Point mutations in a minibinder directed at a Xanthomonadales GNAT family N-acetyltransferase

The target was a GNAT family N-acetyltransferase from Xanthomonadales, and the sequence used may represent a single domain of it.

Target sequence: MHFIERLDAAKHDIEGFACGEHSLDRYLKAHAAKNQLDGIATTHVLVESFEAGPEPGRRFVVEPSNVMSLDDPLLPIVGYFALSAAQLQLTDLQPKDRARLPRYPVPAVRMGRMAVATSQQGKGFGDYLIGEVVQRALDMRTTLGVRVLTVDALPSAVGFYTAYGFRRIAPDSLTLYLPLGVL

Starting minibinder, 73 residues: GTRAQVAETEAKIAKAKARYDIVIAALQNSTDGAESDALEKELRAPQKLIIQLMIGLSDLREQLAEEEARENM

Predicted structure:
């Protein structure tokens, strides 16, 4: 069973994560936790839940302070994504997407990074994560103006995003956006 | 009305999620590389549909909230 939660260095195995792209591994290791504390970006990790019934001779305690058996290994990270507030220029949108929008910067949620651990690739987790990101961006619209979801894609990932309807801001740009409403 | 459109869209999402879940389970149990590649390709159509429906549902829910606000005028 898998679930998504905020990155917590006391709980998640940051040092063991490898996705095959050094910049994404380094972000999680060196920058993600600090950026959360500083309000720059939130990082969300996909982890596997190991909820099994008690085995003979094993016990665990769950309390309001959420004290677990803390001699347990940190949870492996299956994948992660980072979210932040952002904006695009109106002229970054294709003409059909900006036709009825005011002449203001376009409010956005940015997913600046998304990664899946090499041992977990080819199992559909990237597709799962993009769905979860879209849902979170849509949920924000109850509180903030959010018009588009933007991504900064690795060159090899552009096809993945365009398959989900993301559009480029310029012909060879690695910045893509997904409109989050009827235009 | 709008409430009926919300319910219809929610039902379409549930159906697309059921399809998605079948493919995901098959993909995560697969040990054959060719089968896994085919299943990954099969996953995208239902997930793309779910994303499109979620965007539409968000708009419909905003419309419903506006209609309910007008009832207080």
């Amino acid at each position: 069973m898998h679930f998504i939660e905020r990155l917590d260095a006391a709980k998640h195995d940051i040092e063991g994560f490898a996705c095959g792209e050094h910049s994404l591994d380094r972000y999680l290791k060196a920058h993600a936790a600090k950026n959360q504390l500083d309000g720059i970006a939130t990082t969300h990790v996909l982890v596997e839940s190991f909820e099994a019934g008690p085995e003979p001779g094993r016990r665990f305690v769950v309390e309001p302070s959420n004290v677990m058996s803390l001699d347990d290994p940190l949870l492996p990270i299956v994948g992660y994504f980072a979210l932040s507030a952002a904006q695009l220029q109106l002229t970054d949108l294709q003409p059909k997407d900006r036709a009825r929008l005011p002449r203001y910067p376009v409010p956005a949620v940015r997913m600046g990074r998304m990664a899946v651990a090499t041992s977990q690739q080819g199992k559909g987790f990237g597709d799962y994560l993009i769905g979860e990101v879209v849902q979170r961006a849509l949920d924000m619209r109850t509180t903030l103006g959010v018009r588009v979801l933007t991504v900064d894609a690795l060159p090899s990932a552009v096809g993945f995003y365009t398959a989900y309807g993301f559009r480029r801001i310029a012909p060879d740009s690695l910045t893509l956006y997904l409109p989050l409403g009827v235009l | 009305g709008t409430r009926a459109q919300v319910a219809e869209t929610e039902a379409k999402i549930a159906k697309a999620k059921a399809r998605y879940d079948i493919v995901i389970a098959a993909l995560q149990n697969s040990t054959d590389g060719a089968e896994s590649d085919a299943l990954e390709k099969e996953l995208r159509a239902p997930q793309k549909l779910i994303i499109q429906l979620m965007i539409g549902l968000s708009d419909l829910r905003e419309q419903l909230a506006e209609e309910e606000a007008r009832e207080n005028m």

The site on the target comprised a loop from Gly122 to Gly124, helical residues between Phe125 and Arg141, a helical patch around Tyr164, and a strand and loop from Leu178 to Val182. The binder faced it with its first and second helices. Below, residues numbered up to 73 are the binder's, and all higher numbers are the target's. Every structure and change in binding was computed, and none was checked by experiment.

The first design put leucine in place of Arg44, in the binder's second helix, and judged against the starting sequence, its predicted hold on the target was looser. Arginine had formed a salt bridge with target Asp127 and rested against Tyr164. Leucine touched Ala163 and Tyr164 but could not pair with the aspartate, and binder Ile51 lost contact with Gly131. The missing charge pair was the likely cost, and Arg44 was retained.

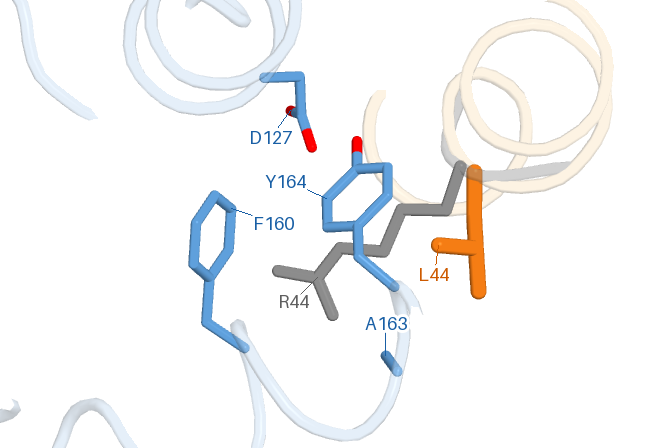
Leucine (orange) in place of binder Arg44 (gray), with target Asp127, Phe160, Ala163 and Tyr164 in blue. The close-ups each come from a single predicted structure, whose polar contacts are dashed; the text counts only contacts that most of the models share.

Relative to the running best, still the starting sequence, phenylalanine in place of Tyr20 was predicted to bind better. This first-helix tyrosine had hydrogen-bonded to the backbone of target Tyr128, whereas phenylalanine lay against Asp127 and Tyr128. A hydroxyl must shed water to enter an interface, and the ring may have settled more favorably without it. Phe20 was carried forward.

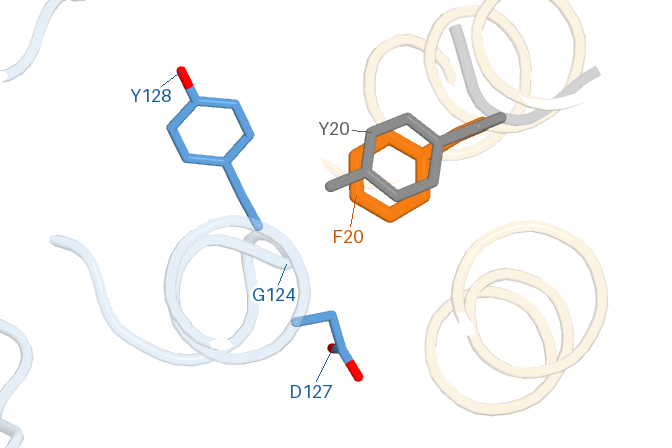
Phenylalanine in place of binder Tyr20, with target Gly124, Asp127 and Tyr128.

When phenylalanine was introduced in place of Ile24, one turn along the same helix, computed binding improved. Isoleucine had reached only target Gly124. The ring kept that contact and extended to Phe125 and Tyr128, while binder Ile55 gained contact with Leu178. Glycine leaves the backbone accessible to a flat ring, and covering the neighboring aromatic residues probably buried more nonpolar surface. The running best now carried Phe20 and Phe24.

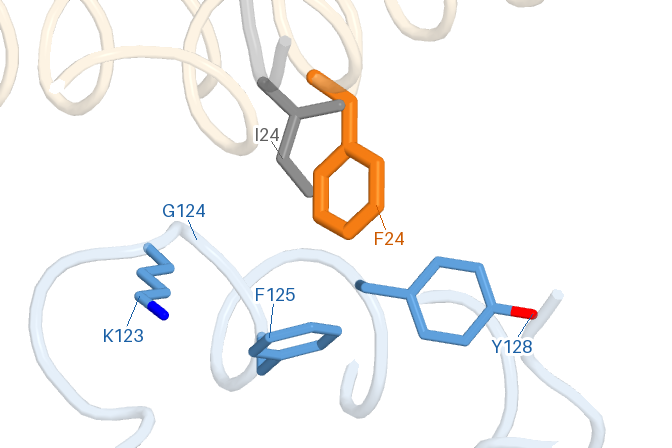
Phenylalanine in place of binder Ile24, with target Lys123, Gly124, Phe125 and Tyr128.

Judged against that design, serine in place of Met54 gave a modelled hold that was neither firmer nor looser. Methionine, in the second helix, had leaned on target Val134 and Gln135, while the small, polar serine only grazed Gln135 and Leu138. The methionine contacts therefore seemed to contribute little. The mutation was not kept.

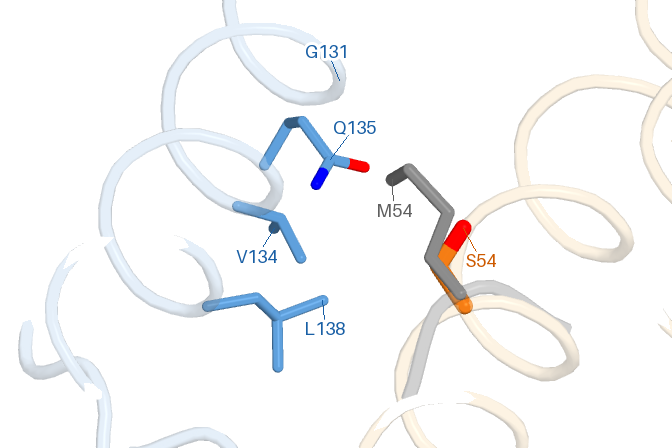
Serine in place of binder Met54, with target Gly131, Val134, Gln135 and Leu138.

Lysine in place of Asp59, farther along the second helix, was predicted to bind about as well as the running best. Aspartate had made a salt bridge with target Arg141, touched Gly181 and hydrogen-bonded to the Val182 backbone; lysine simply lay against Val182. Binder Lys48 also lost its hydrogen bond to the Ala163 backbone, and Ile55 its contact with Gly181. However, binder Glu62 took up a salt bridge with Arg141, which may have offset the charge reversal. Asp59 stayed.

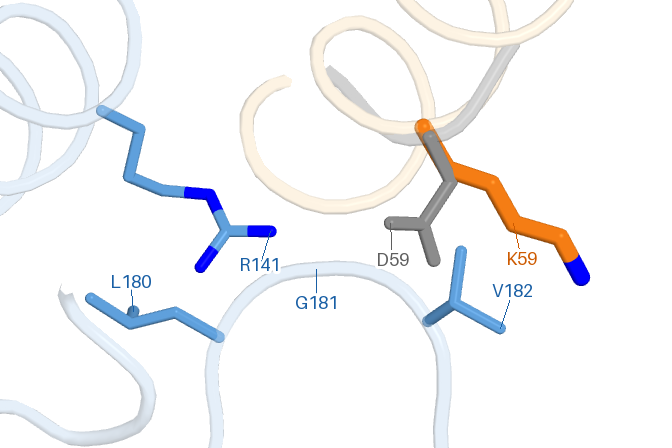
Lysine in place of binder Asp59, with target Arg141, Leu180, Gly181 and Val182.

With asparagine in place of Gln47, in the second helix, expected binding stayed about the same. The shorter amide preserved both the hydrogen bond to the backbone of target Asp127 and the contact with Tyr164, and it added a hydrogen bond to that tyrosine. The new bond brought no evident benefit, perhaps because it merely replaced one to water. Gln47 was retained.

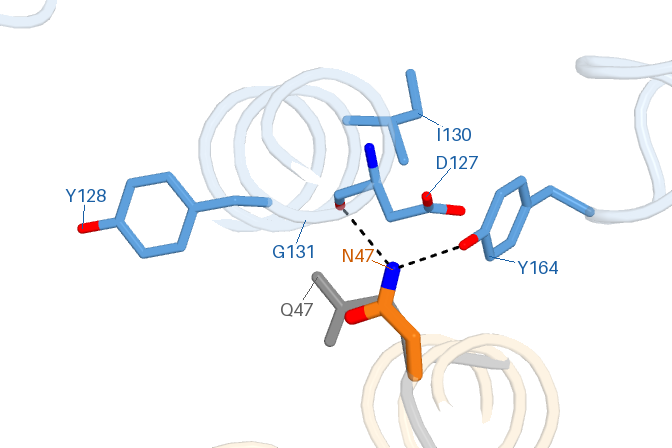
Asparagine in place of binder Gln47, with target Asp127, Tyr128, Ile130, Gly131 and Tyr164.

Lysine in place of Glu40, earlier in that helix, left the predicted hold level with that of the running best. Glutamate had touched target Gly122 while sitting close to the similarly charged Asp127. Lysine kept the glycine contact and removed the like-charge pairing, so any repulsion had apparently been mild. The running best did not change.

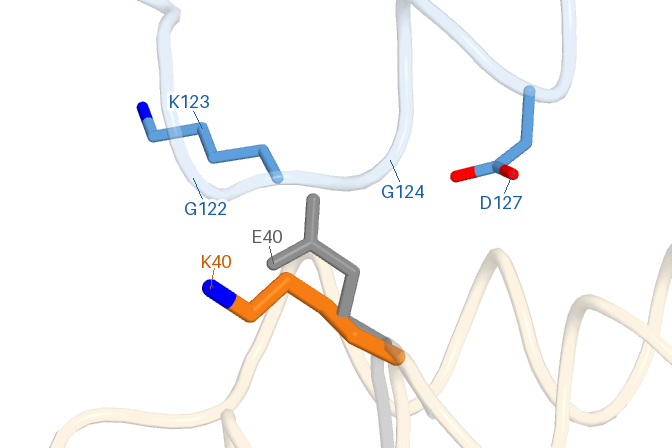
Lysine in place of binder Glu40, with target Gly122, Lys123, Gly124 and Asp127.

Relative to the running best, valine in place of Ile51 was computed to bind about equally well. From the second helix, isoleucine had nestled among target Ile130, Gly131, Val134 and Tyr164. Valine, one carbon smaller, reached only Val134 and Tyr164, while binder Arg44 gained contact with Phe160. A branched nonpolar side chain of either size seemed adequate for this largely hydrophobic patch. Ile51 remained.

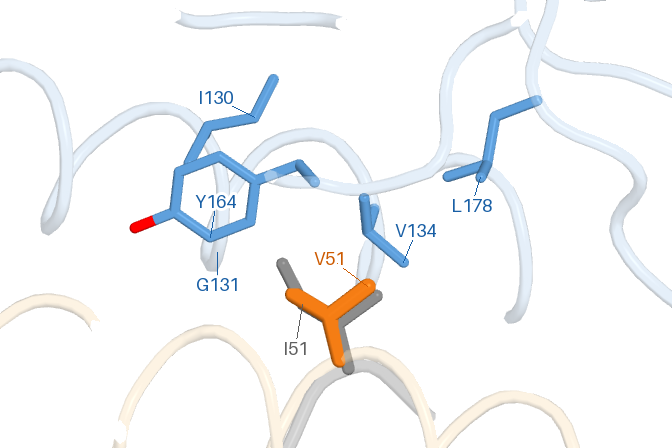
Valine in place of binder Ile51, with target Ile130, Gly131, Val134, Tyr164 and Leu178.

When tyrosine was introduced in place of Leu27, in the first helix, predicted binding weakened. Leucine had rested against target Lys123. Tyrosine spread across Gly122, Lys123 and Gly124 and hydrogen-bonded to the Gly122 backbone, while binder Glu40 lost its contact with Gly122. The richer contacts did not explain the decline, although the bulky ring may have crowded the loop. Leu27 was kept.

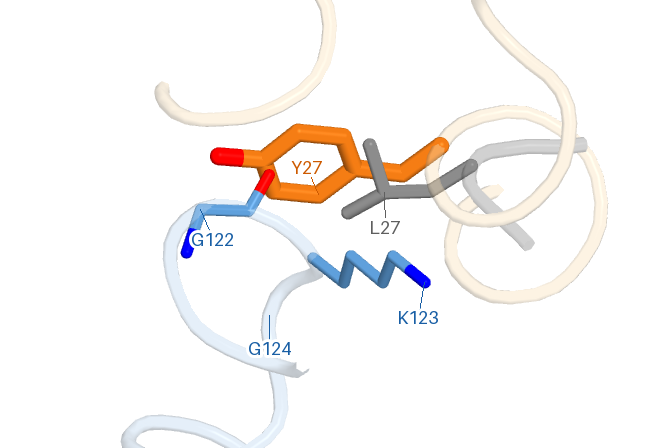
Tyrosine in place of binder Leu27, with target Gly122, Lys123 and Gly124.

Judged against the running best, leucine in place of Met54 neither tightened nor loosened the modelled hold. Leucine maintained methionine's contact with target Gln135 but not with Val134, and binder Lys48 lost its hydrogen bond to the Ala163 backbone. Together with the serine design, this suggested that reaching Val134 from here was dispensable. Met54 again stayed.

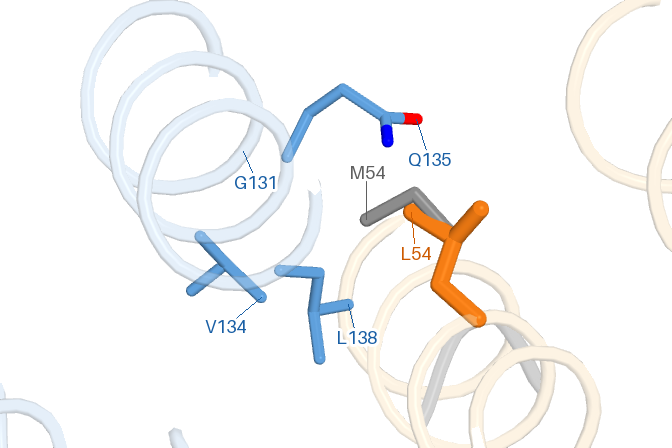
Leucine in place of binder Met54, with target Gly131, Val134, Gln135 and Leu138.

Serine in place of Glu40 was expected to bind much like the running best. It removed the negative charge near target Asp127 but only brushed that residue and Gly122, which glutamate had contacted more fully. Neither charge nor length appeared important here, and the mutation was set aside.

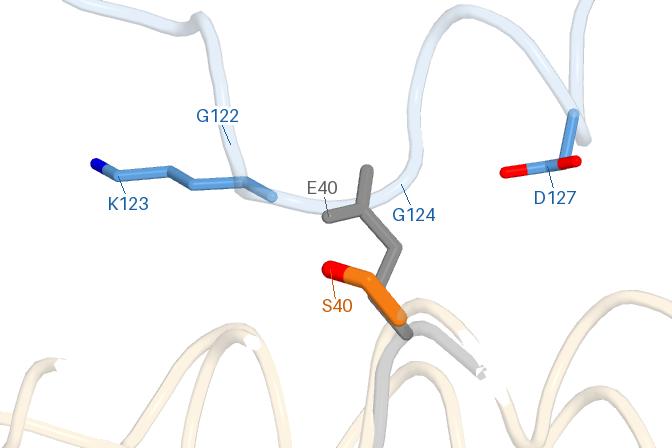
Serine in place of binder Glu40, with target Gly122, Lys123, Gly124 and Asp127.

With histidine in place of Glu40, computed binding was essentially unchanged. The imidazole ring kept the contact with target Gly122, reached Gly124 and offered Asp127 a hydrogen bond instead of a like charge. This apparently better match yielded no gain, possibly because water competed for these polar groups. Glu40 remained in the running best.

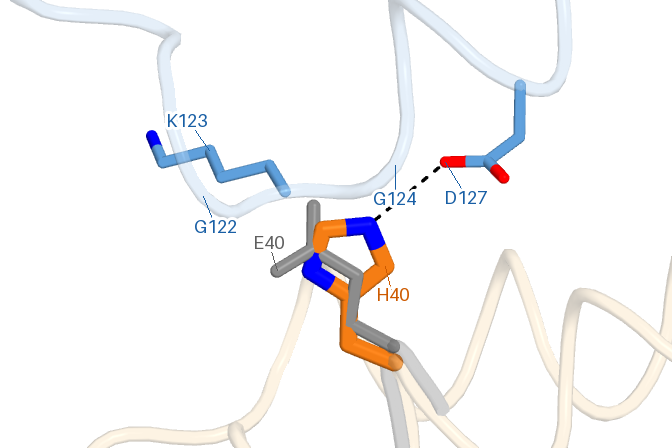
Histidine in place of binder Glu40, with target Gly122, Lys123, Gly124 and Asp127.

Tryptophan in place of Ser58, in the second helix, gave a predicted hold comparable to that of the running best. Serine had hydrogen-bonded to target Arg141. The indole instead lay against Leu138 and Arg141, and binder Asp59 lost its salt bridge to the arginine. Added nonpolar contact may have balanced the polar losses. Ser58 was retained.

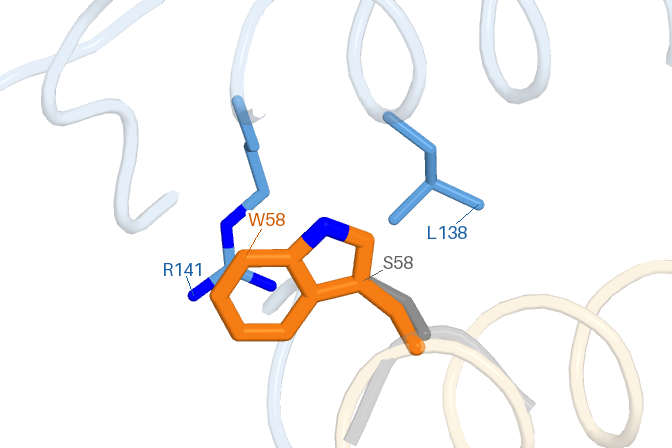
Tryptophan in place of binder Ser58, with target Leu138 and Arg141.

Relative to the running best, phenylalanine in place of Ser58 was modelled as binding no better and no worse. It too exchanged the serine hydrogen bond for contact with target Leu138 and Arg141. Binder Lys48 lost its bond to the Ala163 backbone, and Asp59 no longer touched Gly181. The trade again seemed even, and the mutation was not adopted.

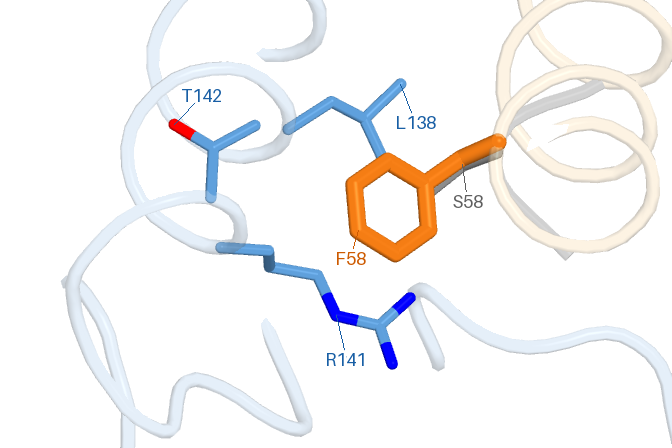
Phenylalanine in place of binder Ser58, with target Leu138, Arg141 and Thr142.

When methionine was introduced in place of Phe20, expected binding weakened. In the running best the ring sat against target Tyr128, but methionine found no lasting contact with the target. Hydrophobicity alone was apparently insufficient, and a rigid ring probably met the tyrosine better than a flexible chain could. Phe20 stayed.

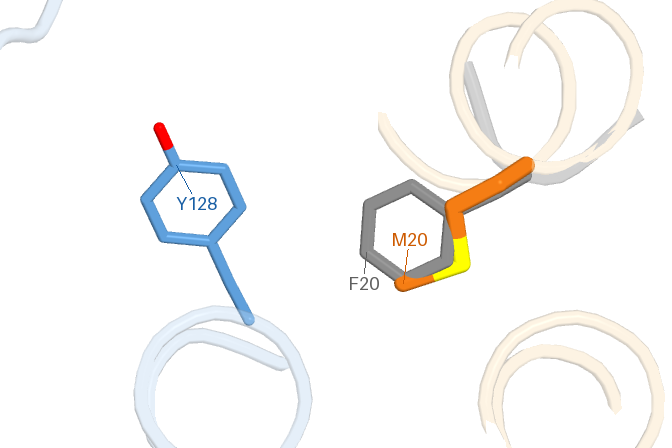
Methionine in place of binder Phe20, with target Tyr128.

Judged against the running best, lysine in place of Leu43 made the predicted hold far looser. This second-helix leucine had lain against target Gly124 and Asp127. Lysine kept those contacts and added a salt bridge to Asp127, while binder Glu40 gained hydrogen bonds to the backbones of Lys123 and Gly124. The contacts thus did not account for the large loss. One possibility was that burying a charge here cost more than the new bonds returned. Leu43 was kept.

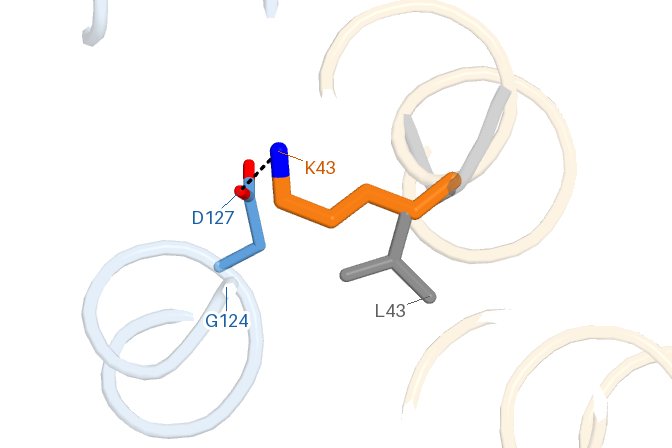
Lysine in place of binder Leu43, with target Gly124 and Asp127.

Tyrosine in place of Ser58 was predicted to bind about the same as the running best. The serine bond to target Arg141 gave way to hydrogen bonds with Gln135 and Asp139 and contact with Leu138. As with the other rings tried here, the new interactions seemed worth about as much as the old, and Ser58 remained.

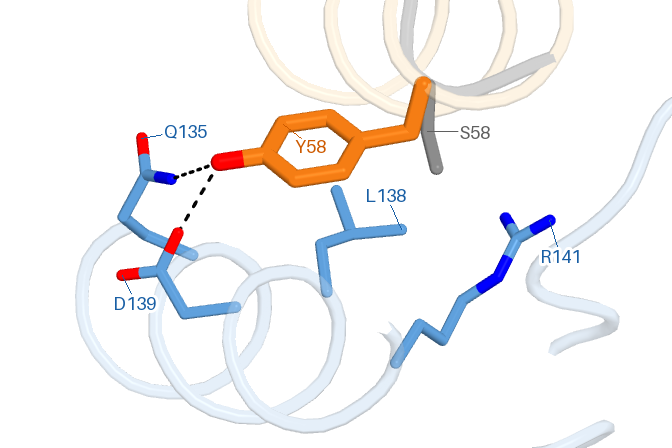
Tyrosine in place of binder Ser58, with target Gln135, Leu138, Asp139 and Arg141.

The best design overall carried phenylalanine in place of both Tyr20 and Ile24, and it was predicted to bind far better than the starting sequence. Its interface was modelled with confidence and also included binder Gln28, which hydrogen-bonded to the backbone of target Lys123 and touched Phe125.

Final sequence: GTRAQVAETEAKIAKAKARFDIVFAALQNSTDGAESDALEKELRAPQKLIIQLMIGLSDLREQLAEEEARENM

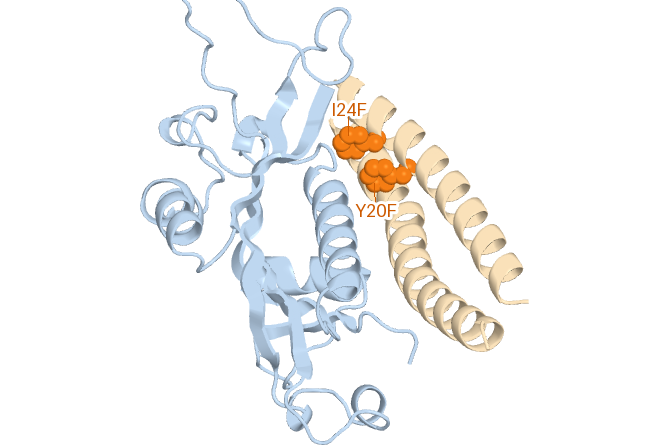
The whole final complex, with the target in pale blue, the binder in pale orange, and binder Phe20 and Phe24 as orange spheres.

The predictions favored nonpolar aromatic rings at binder positions 20 and 24, together covering target Gly124, Phe125 and Tyr128. Nearby, they favored leucine at positions 27 and 43, and an arginine at 44 that could pair with target Asp127. These positions appeared to carry the interface. Either amide served at 47, as did isoleucine or valine at 51, while positions 40, 54, 58 and 59 accepted quite different side chains without predicted gain. The changes to avoid were methionine or a return to tyrosine at 20, tyrosine at 27, leucine at 44 and, above all, lysine at 43. Overall, the models favored well-fitted nonpolar contact around the target's Gly124 to Tyr128 segment over additional hydrogen bonds or salt bridges.